Mutations in a minibinder against a VOC domain-containing protein from Nostocales

A tryptophan on a β-strand was the most distinctive residue of the chosen site on this Nostocales VOC domain-containing protein. The effects on binding described here came from computation, as did the structures, and none was measured.

Target sequence: MLKFDHVAIQTHDIENTVKWYKEFFNCQENWALNKFSPLTIKRLPSITQLVELQVGNFRLHIFDIKDDDGIVPNNVLQYQHFCIEVLTLNELEDLRSRYCEIYQSGRYEFRKNEPATDLVIDDDGMTSFYCYDINGLEFEITYKPSINSNKEFK

Starting 86-residue minibinder: GDDDEAYLVLSLRDKDDPDVYAQERVSADEDTVEEYEDYTEDNYDDDDFSGLPDAILEAIEEAFAVLAEEAGDTSDFEIESIEIER

The binder's second strand lay along the target strand bearing that tryptophan, Trp31, while its second helix covered target Trp31, Leu33 and Leu50. Each mutant was built on and compared with the baseline, the best design up to that point.

Mutant 1. D14E altered a first-strand aspartate that formed a salt bridge with target Lys35, and R25Y replaced a second-strand arginine with no steady target contact. Incorporating the pair was predicted to reduce affinity sharply. No reliable pose emerged. Glutamate keeps the charge but reaches farther, which may have disturbed the bridge, though the two mutations could not be separated.

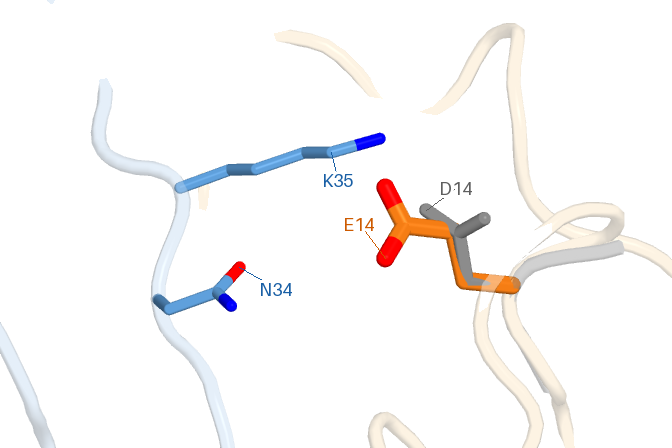
D14E superimposed on the baseline pose near target Asn34 and Lys35, with the old side chain gray, the new one orange and target residues blue. In every panel, a dashed line is a polar contact in that particular model; the description keeps to bonds found in a majority of the models.

Mutant 2. A22L enlarged a second-strand alanine resting on target Trp31, and R25Q removed the charge of the uninvolved Arg25. These mutations left the binder's predicted hold much looser. The binder could not be placed with confidence, so there were no contacts to explain the loss.

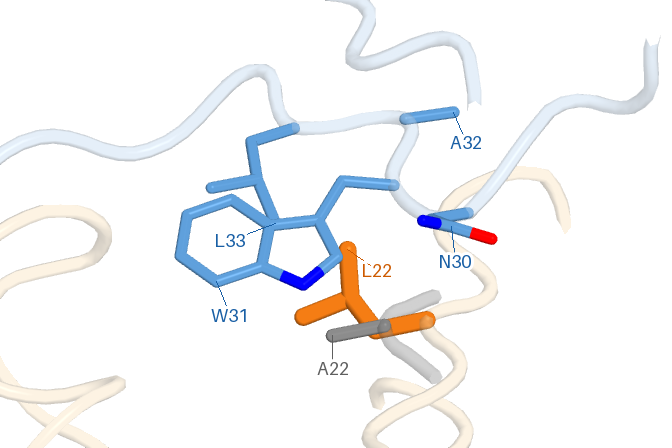
A22L superimposed on the baseline pose beside target Asn30, Trp31, Ala32 and Leu33.

Mutant 3. R25Y was combined with E70F in the second helix. Glu70 had lain against target Trp31, Leu33 and Leu50, with a hydrogen bond to Thr40 and a backbone bond to Ser37. The pair greatly improved predicted binding and became the baseline. Phe70 kept all but the Thr40 bond, and Tyr25 lay against target Glu29 and paired backbones with Asn30. The pose shifted: binder Tyr21 now paired with target Asn34 rather than Ala32 and lost its bond to Glu29, binder Asp19 bonded to Asn34, and binder Val20 moved from Leu33 to Lys35. Binder Asp14 lost its salt bridge. Replacing a carboxylate on a hydrophobic patch probably helped, as may the new strand pairing, but neither mutation was tested alone.

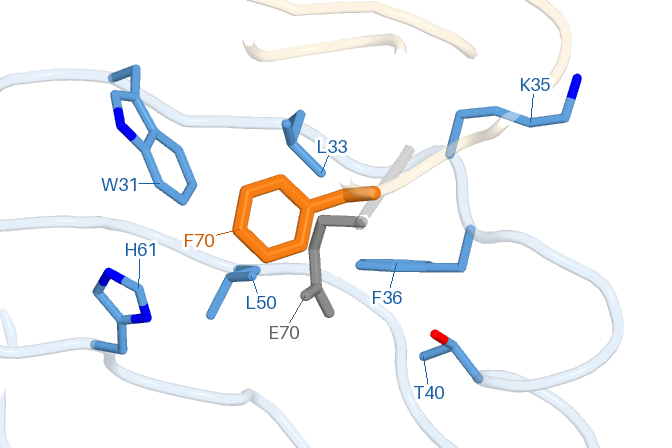
E70F among target Trp31, Leu33, Lys35, Phe36, Thr40, Leu50 and His61.

Mutant 4. Y25E replaced the tyrosine beside target Glu29 and Asn30, and V66G removed a second-helix side chain touching target Trp31. Incorporating both was expected to cut affinity severely. No dependable complex was modelled. Glu25 might have been repelled by target Glu29, while glycine gives up packing and tends to destabilize helices.

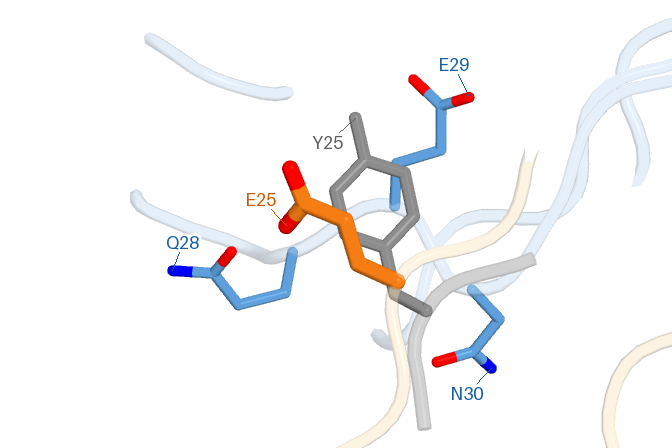
Y25E superimposed on the baseline pose near target Gln28, Glu29 and Asn30.

Mutant 5. L67Y and A71I enlarged two second-helix residues. Leu67 had only grazed target Leu33 and Lys35, and Ala71 had rested on Lys35. The modelled hold became far looser. Tyr67 contacted target Leu33, Ile71 stayed on Lys35 and the binder's Asp14 salt bridge returned, but binder Ala22 lost Leu33. The added bulk may have disturbed how the helix and strand fitted together over the target.

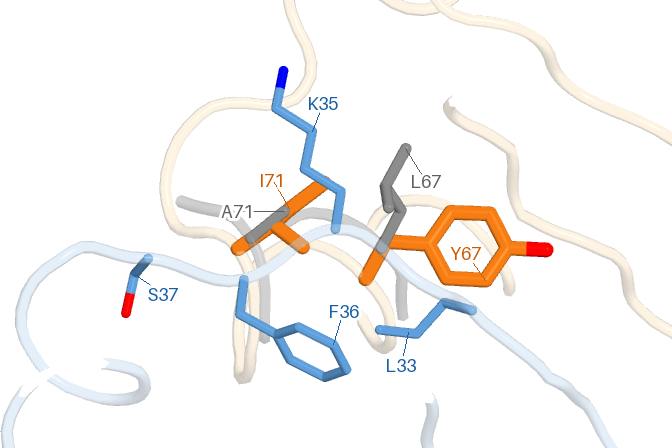
A71I and L67Y beside target Leu33, Lys35, Phe36 and Ser37.

Mutant 6. Q23N shortened a second-strand residue whose backbone paired with target Ala32, and L67Q made the lightly touching Leu67 polar. The pair markedly weakened predicted binding. Asn23 kept the backbone bond, Gln67 contacted target Leu33, and binder Asp14 again reached Lys35. These contacts did not explain the loss; Leu67 may have supported the binder's own core.

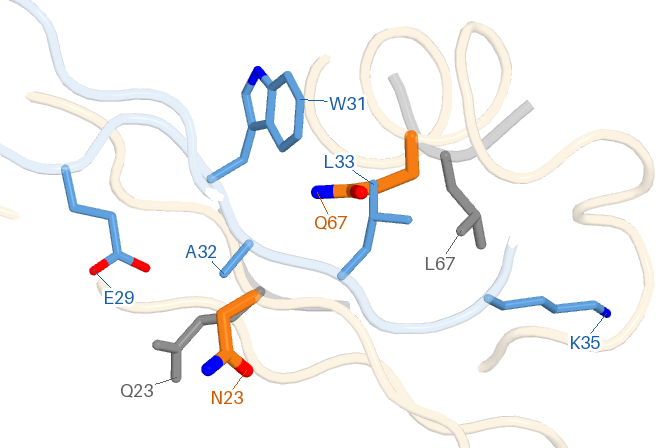
Q23N and L67Q with target Glu29, Trp31, Ala32, Leu33 and Lys35.

Mutant 7. Y25F removed the hydroxyl from the ring against target Glu29, and L67N placed a short amide at the position skimming Leu33 and Lys35. Incorporating them lowered computed affinity steeply. Phe25 kept the tyrosine's contacts and added packing on target Asn30, Asn67 scarcely reached Leu33, and binder Glu24 lost target Trp31. With Phe25 still in place, the loss of Leu67 seemed the likelier cause, particularly as asparagine suits helices poorly.

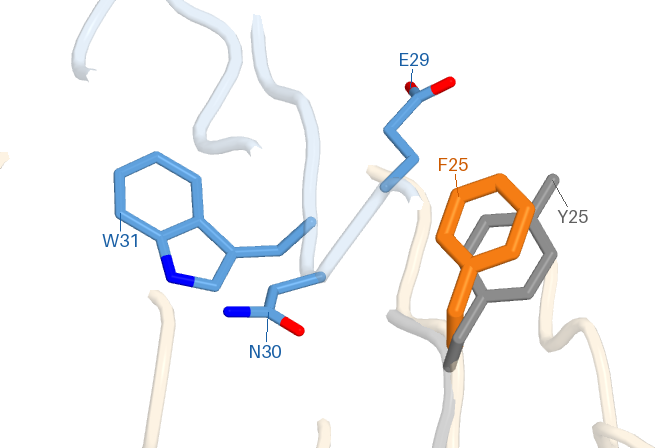
Y25F beside target Glu29, Asn30 and Trp31.

Mutant 8. D19N neutralized a loop residue joined to target Asn34 by a backbone hydrogen bond, and F70L replaced the ring covering target Trp31, Leu33 and Leu50. The predicted hold was left much looser. No convincing pose was found. Leucine may have covered the patch less fully, but its share of the loss was unclear.

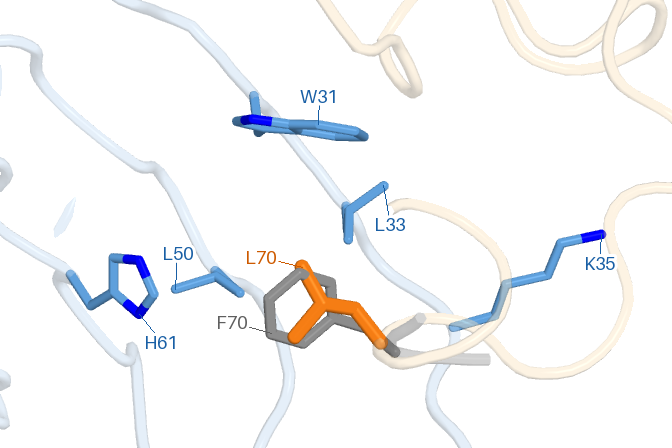
F70L with target Trp31, Leu33, Lys35, Leu50 and His61.

Mutant 9. V66A trimmed the valine on target Trp31, and F70R replaced the phenylalanine on the same hydrophobic patch. Together they greatly weakened computed binding. The model yielded no trustworthy placement. Both removed nonpolar surface from around the indole, and arginine would presumably have been costly to bury there.

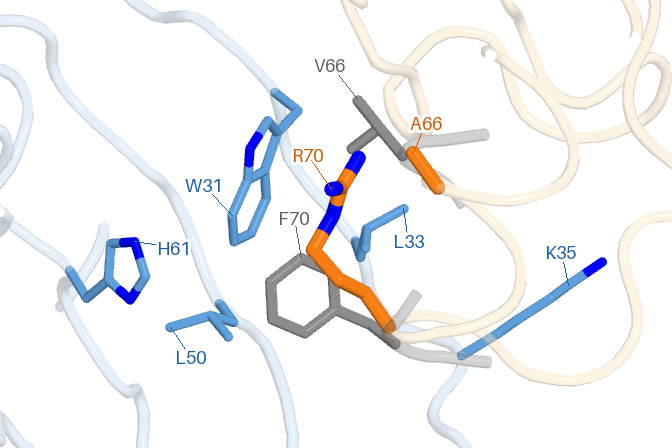
F70R and V66A with target Trp31, Leu33, Lys35, Leu50 and His61.

Mutant 10. Y21N replaced a second-strand tyrosine that lay against target Asn34, paired with its backbone and hydrogen-bonded to Gln49. F70E restored the original glutamate over target Trp31, Leu33 and Leu50. Incorporating both was predicted to reduce affinity drastically. The pose was again unresolved. A charge on the hydrophobic patch was a plausible cause, as was an asparagine too short to reach Gln49.

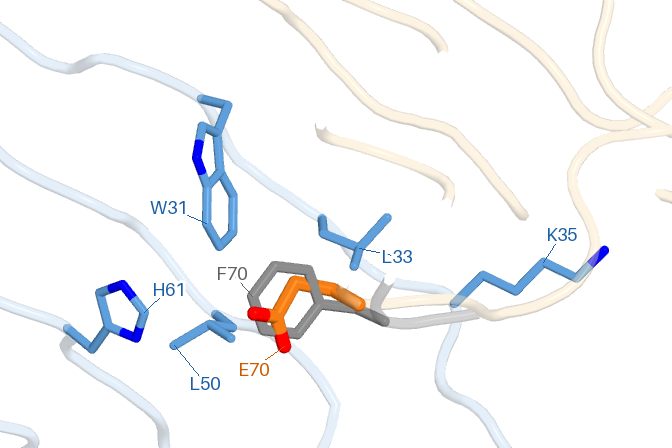
F70E with target Trp31, Leu33, Lys35, Leu50 and His61.

Mutant 11. A22M and E24Y changed two second-strand residues, Ala22 on target Leu33 and Glu24 on target Trp31. They left the predicted hold tighter, and both were carried into the new baseline. Met22 spanned Trp31 and Leu33, and Tyr24 lay against Trp31. A flexible hydrophobic chain and a ring in place of a carboxylate probably enclosed the indole better, although their contributions were not separated.

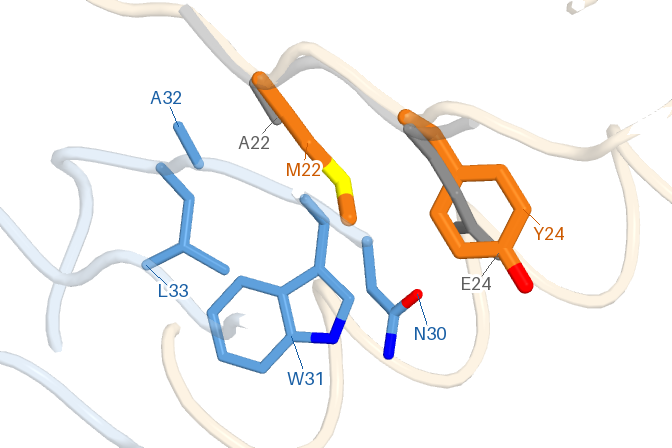
A22M and E24Y over target Asn30, Trp31, Ala32 and Leu33.

Mutant 12. Y21W enlarged the ring contacting target Asn34 and Gln49, and F70Y added a hydroxyl to the ring on target Trp31, Leu33 and Leu50. The pair had essentially no effect on predicted binding, and the baseline was retained. Trp21 kept the backbone bonds and touched target Ala32, Leu33, Asn34 and Gln49, but lost the hydrogen bond to Gln49. Tyr70 reproduced the phenylalanine's contacts. Both positions appeared to tolerate another aromatic residue.

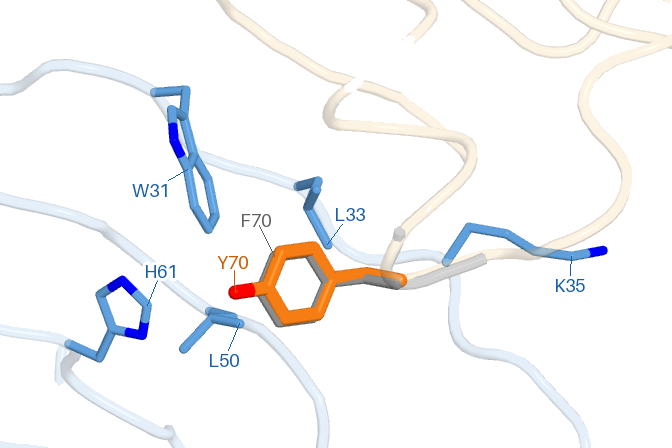
F70Y with target Trp31, Leu33, Lys35, Leu50 and His61.

Mutant 13. Y21Q exchanged the ring at target Asn34 and Gln49 for an amide, and A71Y enlarged the alanine on target Lys35. Incorporating them was expected to lower affinity substantially. Gln21 still touched Asn34 and kept a hydrogen bond to it, but lost both the backbone pairing and the Gln49 bond. Tyr71 remained on Lys35. Frayed strand pairing or crowding at position 71 could each have contributed.

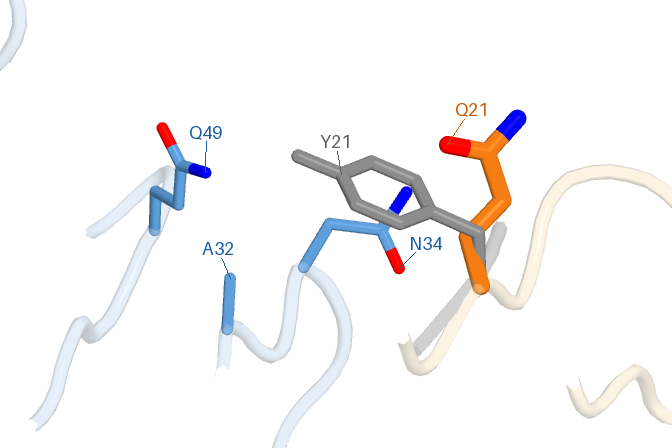
Y21Q near target Ala32, Asn34 and Gln49.

Mutant 14. D19S shortened the loop residue bonded to target Asn34, and F70I replaced the ring on target Trp31, Leu33 and Leu50. The modelled hold stayed about as it was, and neither mutation was kept. Ser19 preserved the backbone hydrogen bond. Ile70 retained all the phenylalanine's contacts and also reached target Phe36, suggesting that a well-fitting aliphatic side chain could substitute for a ring.

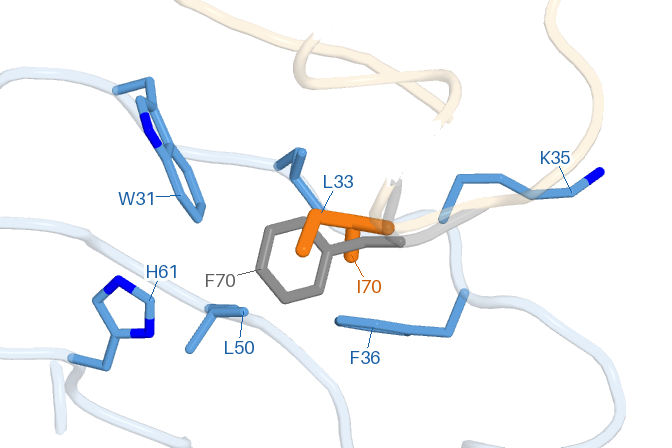
F70I with target Trp31, Leu33, Lys35, Phe36, Leu50 and His61.

Mutant 15. M22I replaced the methionine spanning target Trp31 and Leu33, and Y24W enlarged the ring on Trp31. The pair strongly weakened predicted binding. Ile22 touched only Leu33, while Trp24 stayed on Trp31. The shorter, branched isoleucine apparently lacked methionine's reach, and the larger ring may also have fitted poorly.

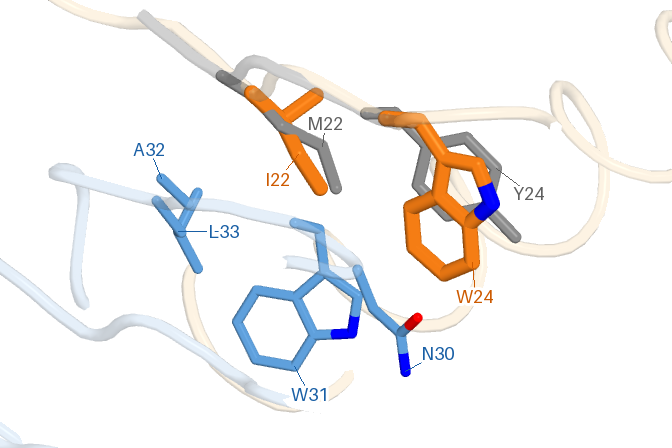
M22I and Y24W over target Asn30, Trp31, Ala32 and Leu33.

Mutant 16. Y7K replaced a first-strand tyrosine that lay against and hydrogen-bonded to target Gln28, and M22H replaced the methionine on target Trp31 and Leu33. Incorporating both reduced computed affinity. Lys7 kept the bond but not the packing. His22 kept both contacts and bonded to the target Ala32 backbone, while binder Tyr21 gained Ala32 and binder Tyr25 gained Trp31. These additions may not have offset the lost ring or the polarity brought to a hydrophobic surface.

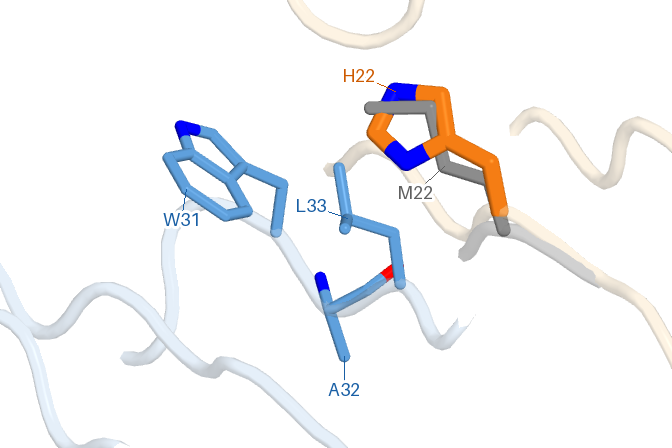
M22H against target Trp31, Ala32 and Leu33.

Mutant 17. M22F put a ring in place of the methionine on target Trp31 and Leu33, and Y25M removed the ring lying on target Glu29 and Asn30. The predicted hold became looser. Phe22 touched target Trp31, Ala32 and Leu33, binder Tyr21 gained Ala32, and the Asp14 bridge to target Lys35 reappeared. Met25 kept only its backbone bond to Asn30. Lost packing at this end of the strand, or the rigidity of Phe22, may have outweighed the gains.

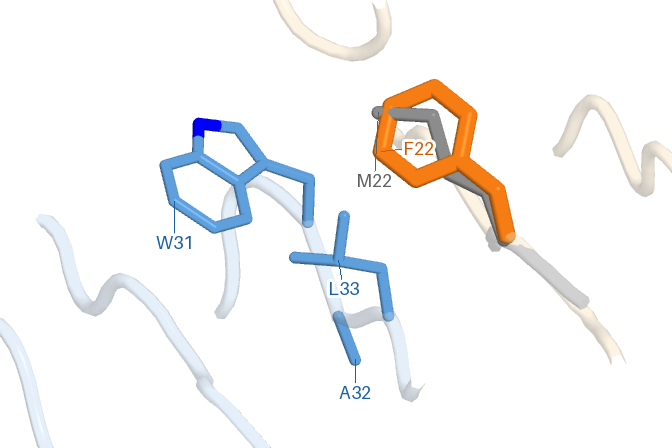
M22F against target Trp31, Ala32 and Leu33.

Mutant 18. Y21R replaced the tyrosine contacting target Asn34 and Gln49, and F70L replaced the ring on target Trp31, Leu33 and Leu50. The pair weakened predicted binding. Arg21 kept the backbone bonds but lost the Asn34 packing and the Gln49 bond. Leu70 no longer reached Leu50. Because isoleucine had maintained that contact, shape probably mattered at position 70 as well as hydrophobicity.

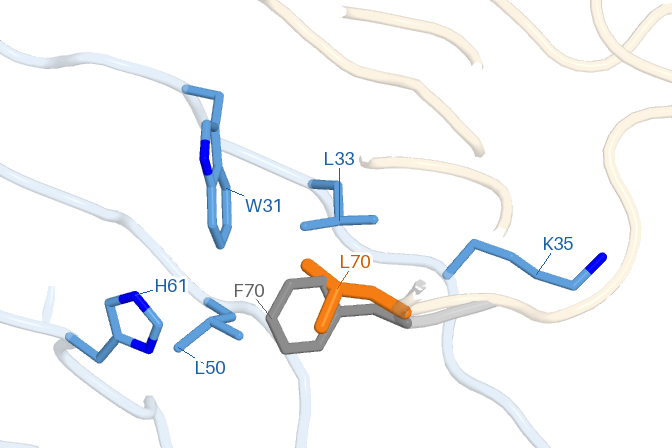
F70L with target Trp31, Leu33, Lys35, Leu50 and His61.

The best design was mutant 11, carrying A22M, E24Y, R25Y and E70F. It was predicted to bind far better than the starting design, and its interface was modelled with confidence.

Final sequence: GDDDEAYLVLSLRDKDDPDVYMQYYVSADEDTVEEYEDYTEDNYDDDDFSGLPDAILEAIEEAFAVLAEFAGDTSDFEIESIEIER

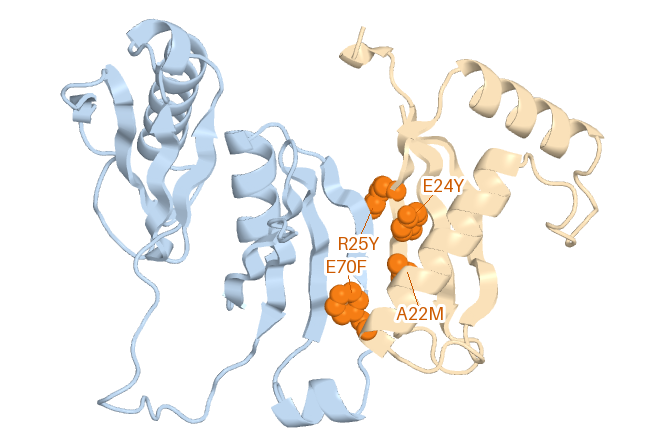
The final complex, with the target pale blue, the binder pale orange and side chains that differ from the start shown as orange spheres.

Overall, the predictions favored a binder strand paired through positions 21, 23 and 25 with the backbone of target Asn34, Ala32 and Asn30, together with hydrophobic cover over target Trp31, Leu33 and Leu50. That cover came from Met22, Tyr24, Val66 and, at position 70, phenylalanine, with tyrosine or isoleucine apparently tolerated. Aromatic side chains were preferred along the edge, at position 21 against target Asn34 and Gln49, position 25 against Glu29 and Asn30, and position 7 against Gln28. Leu67 and a small Ala71 beside target Lys35 were best left unchanged.

The predictions disfavored charge or leucine at position 70, a smaller residue at 66, bulk at 71, replacement of Leu67 and loss of the rings at 7, 21 and 25. Extra contacts, including the salt bridge to target Lys35, did not in themselves signal better predicted binding. Because every mutant carried two mutations, these preferences for individual positions remained inferences.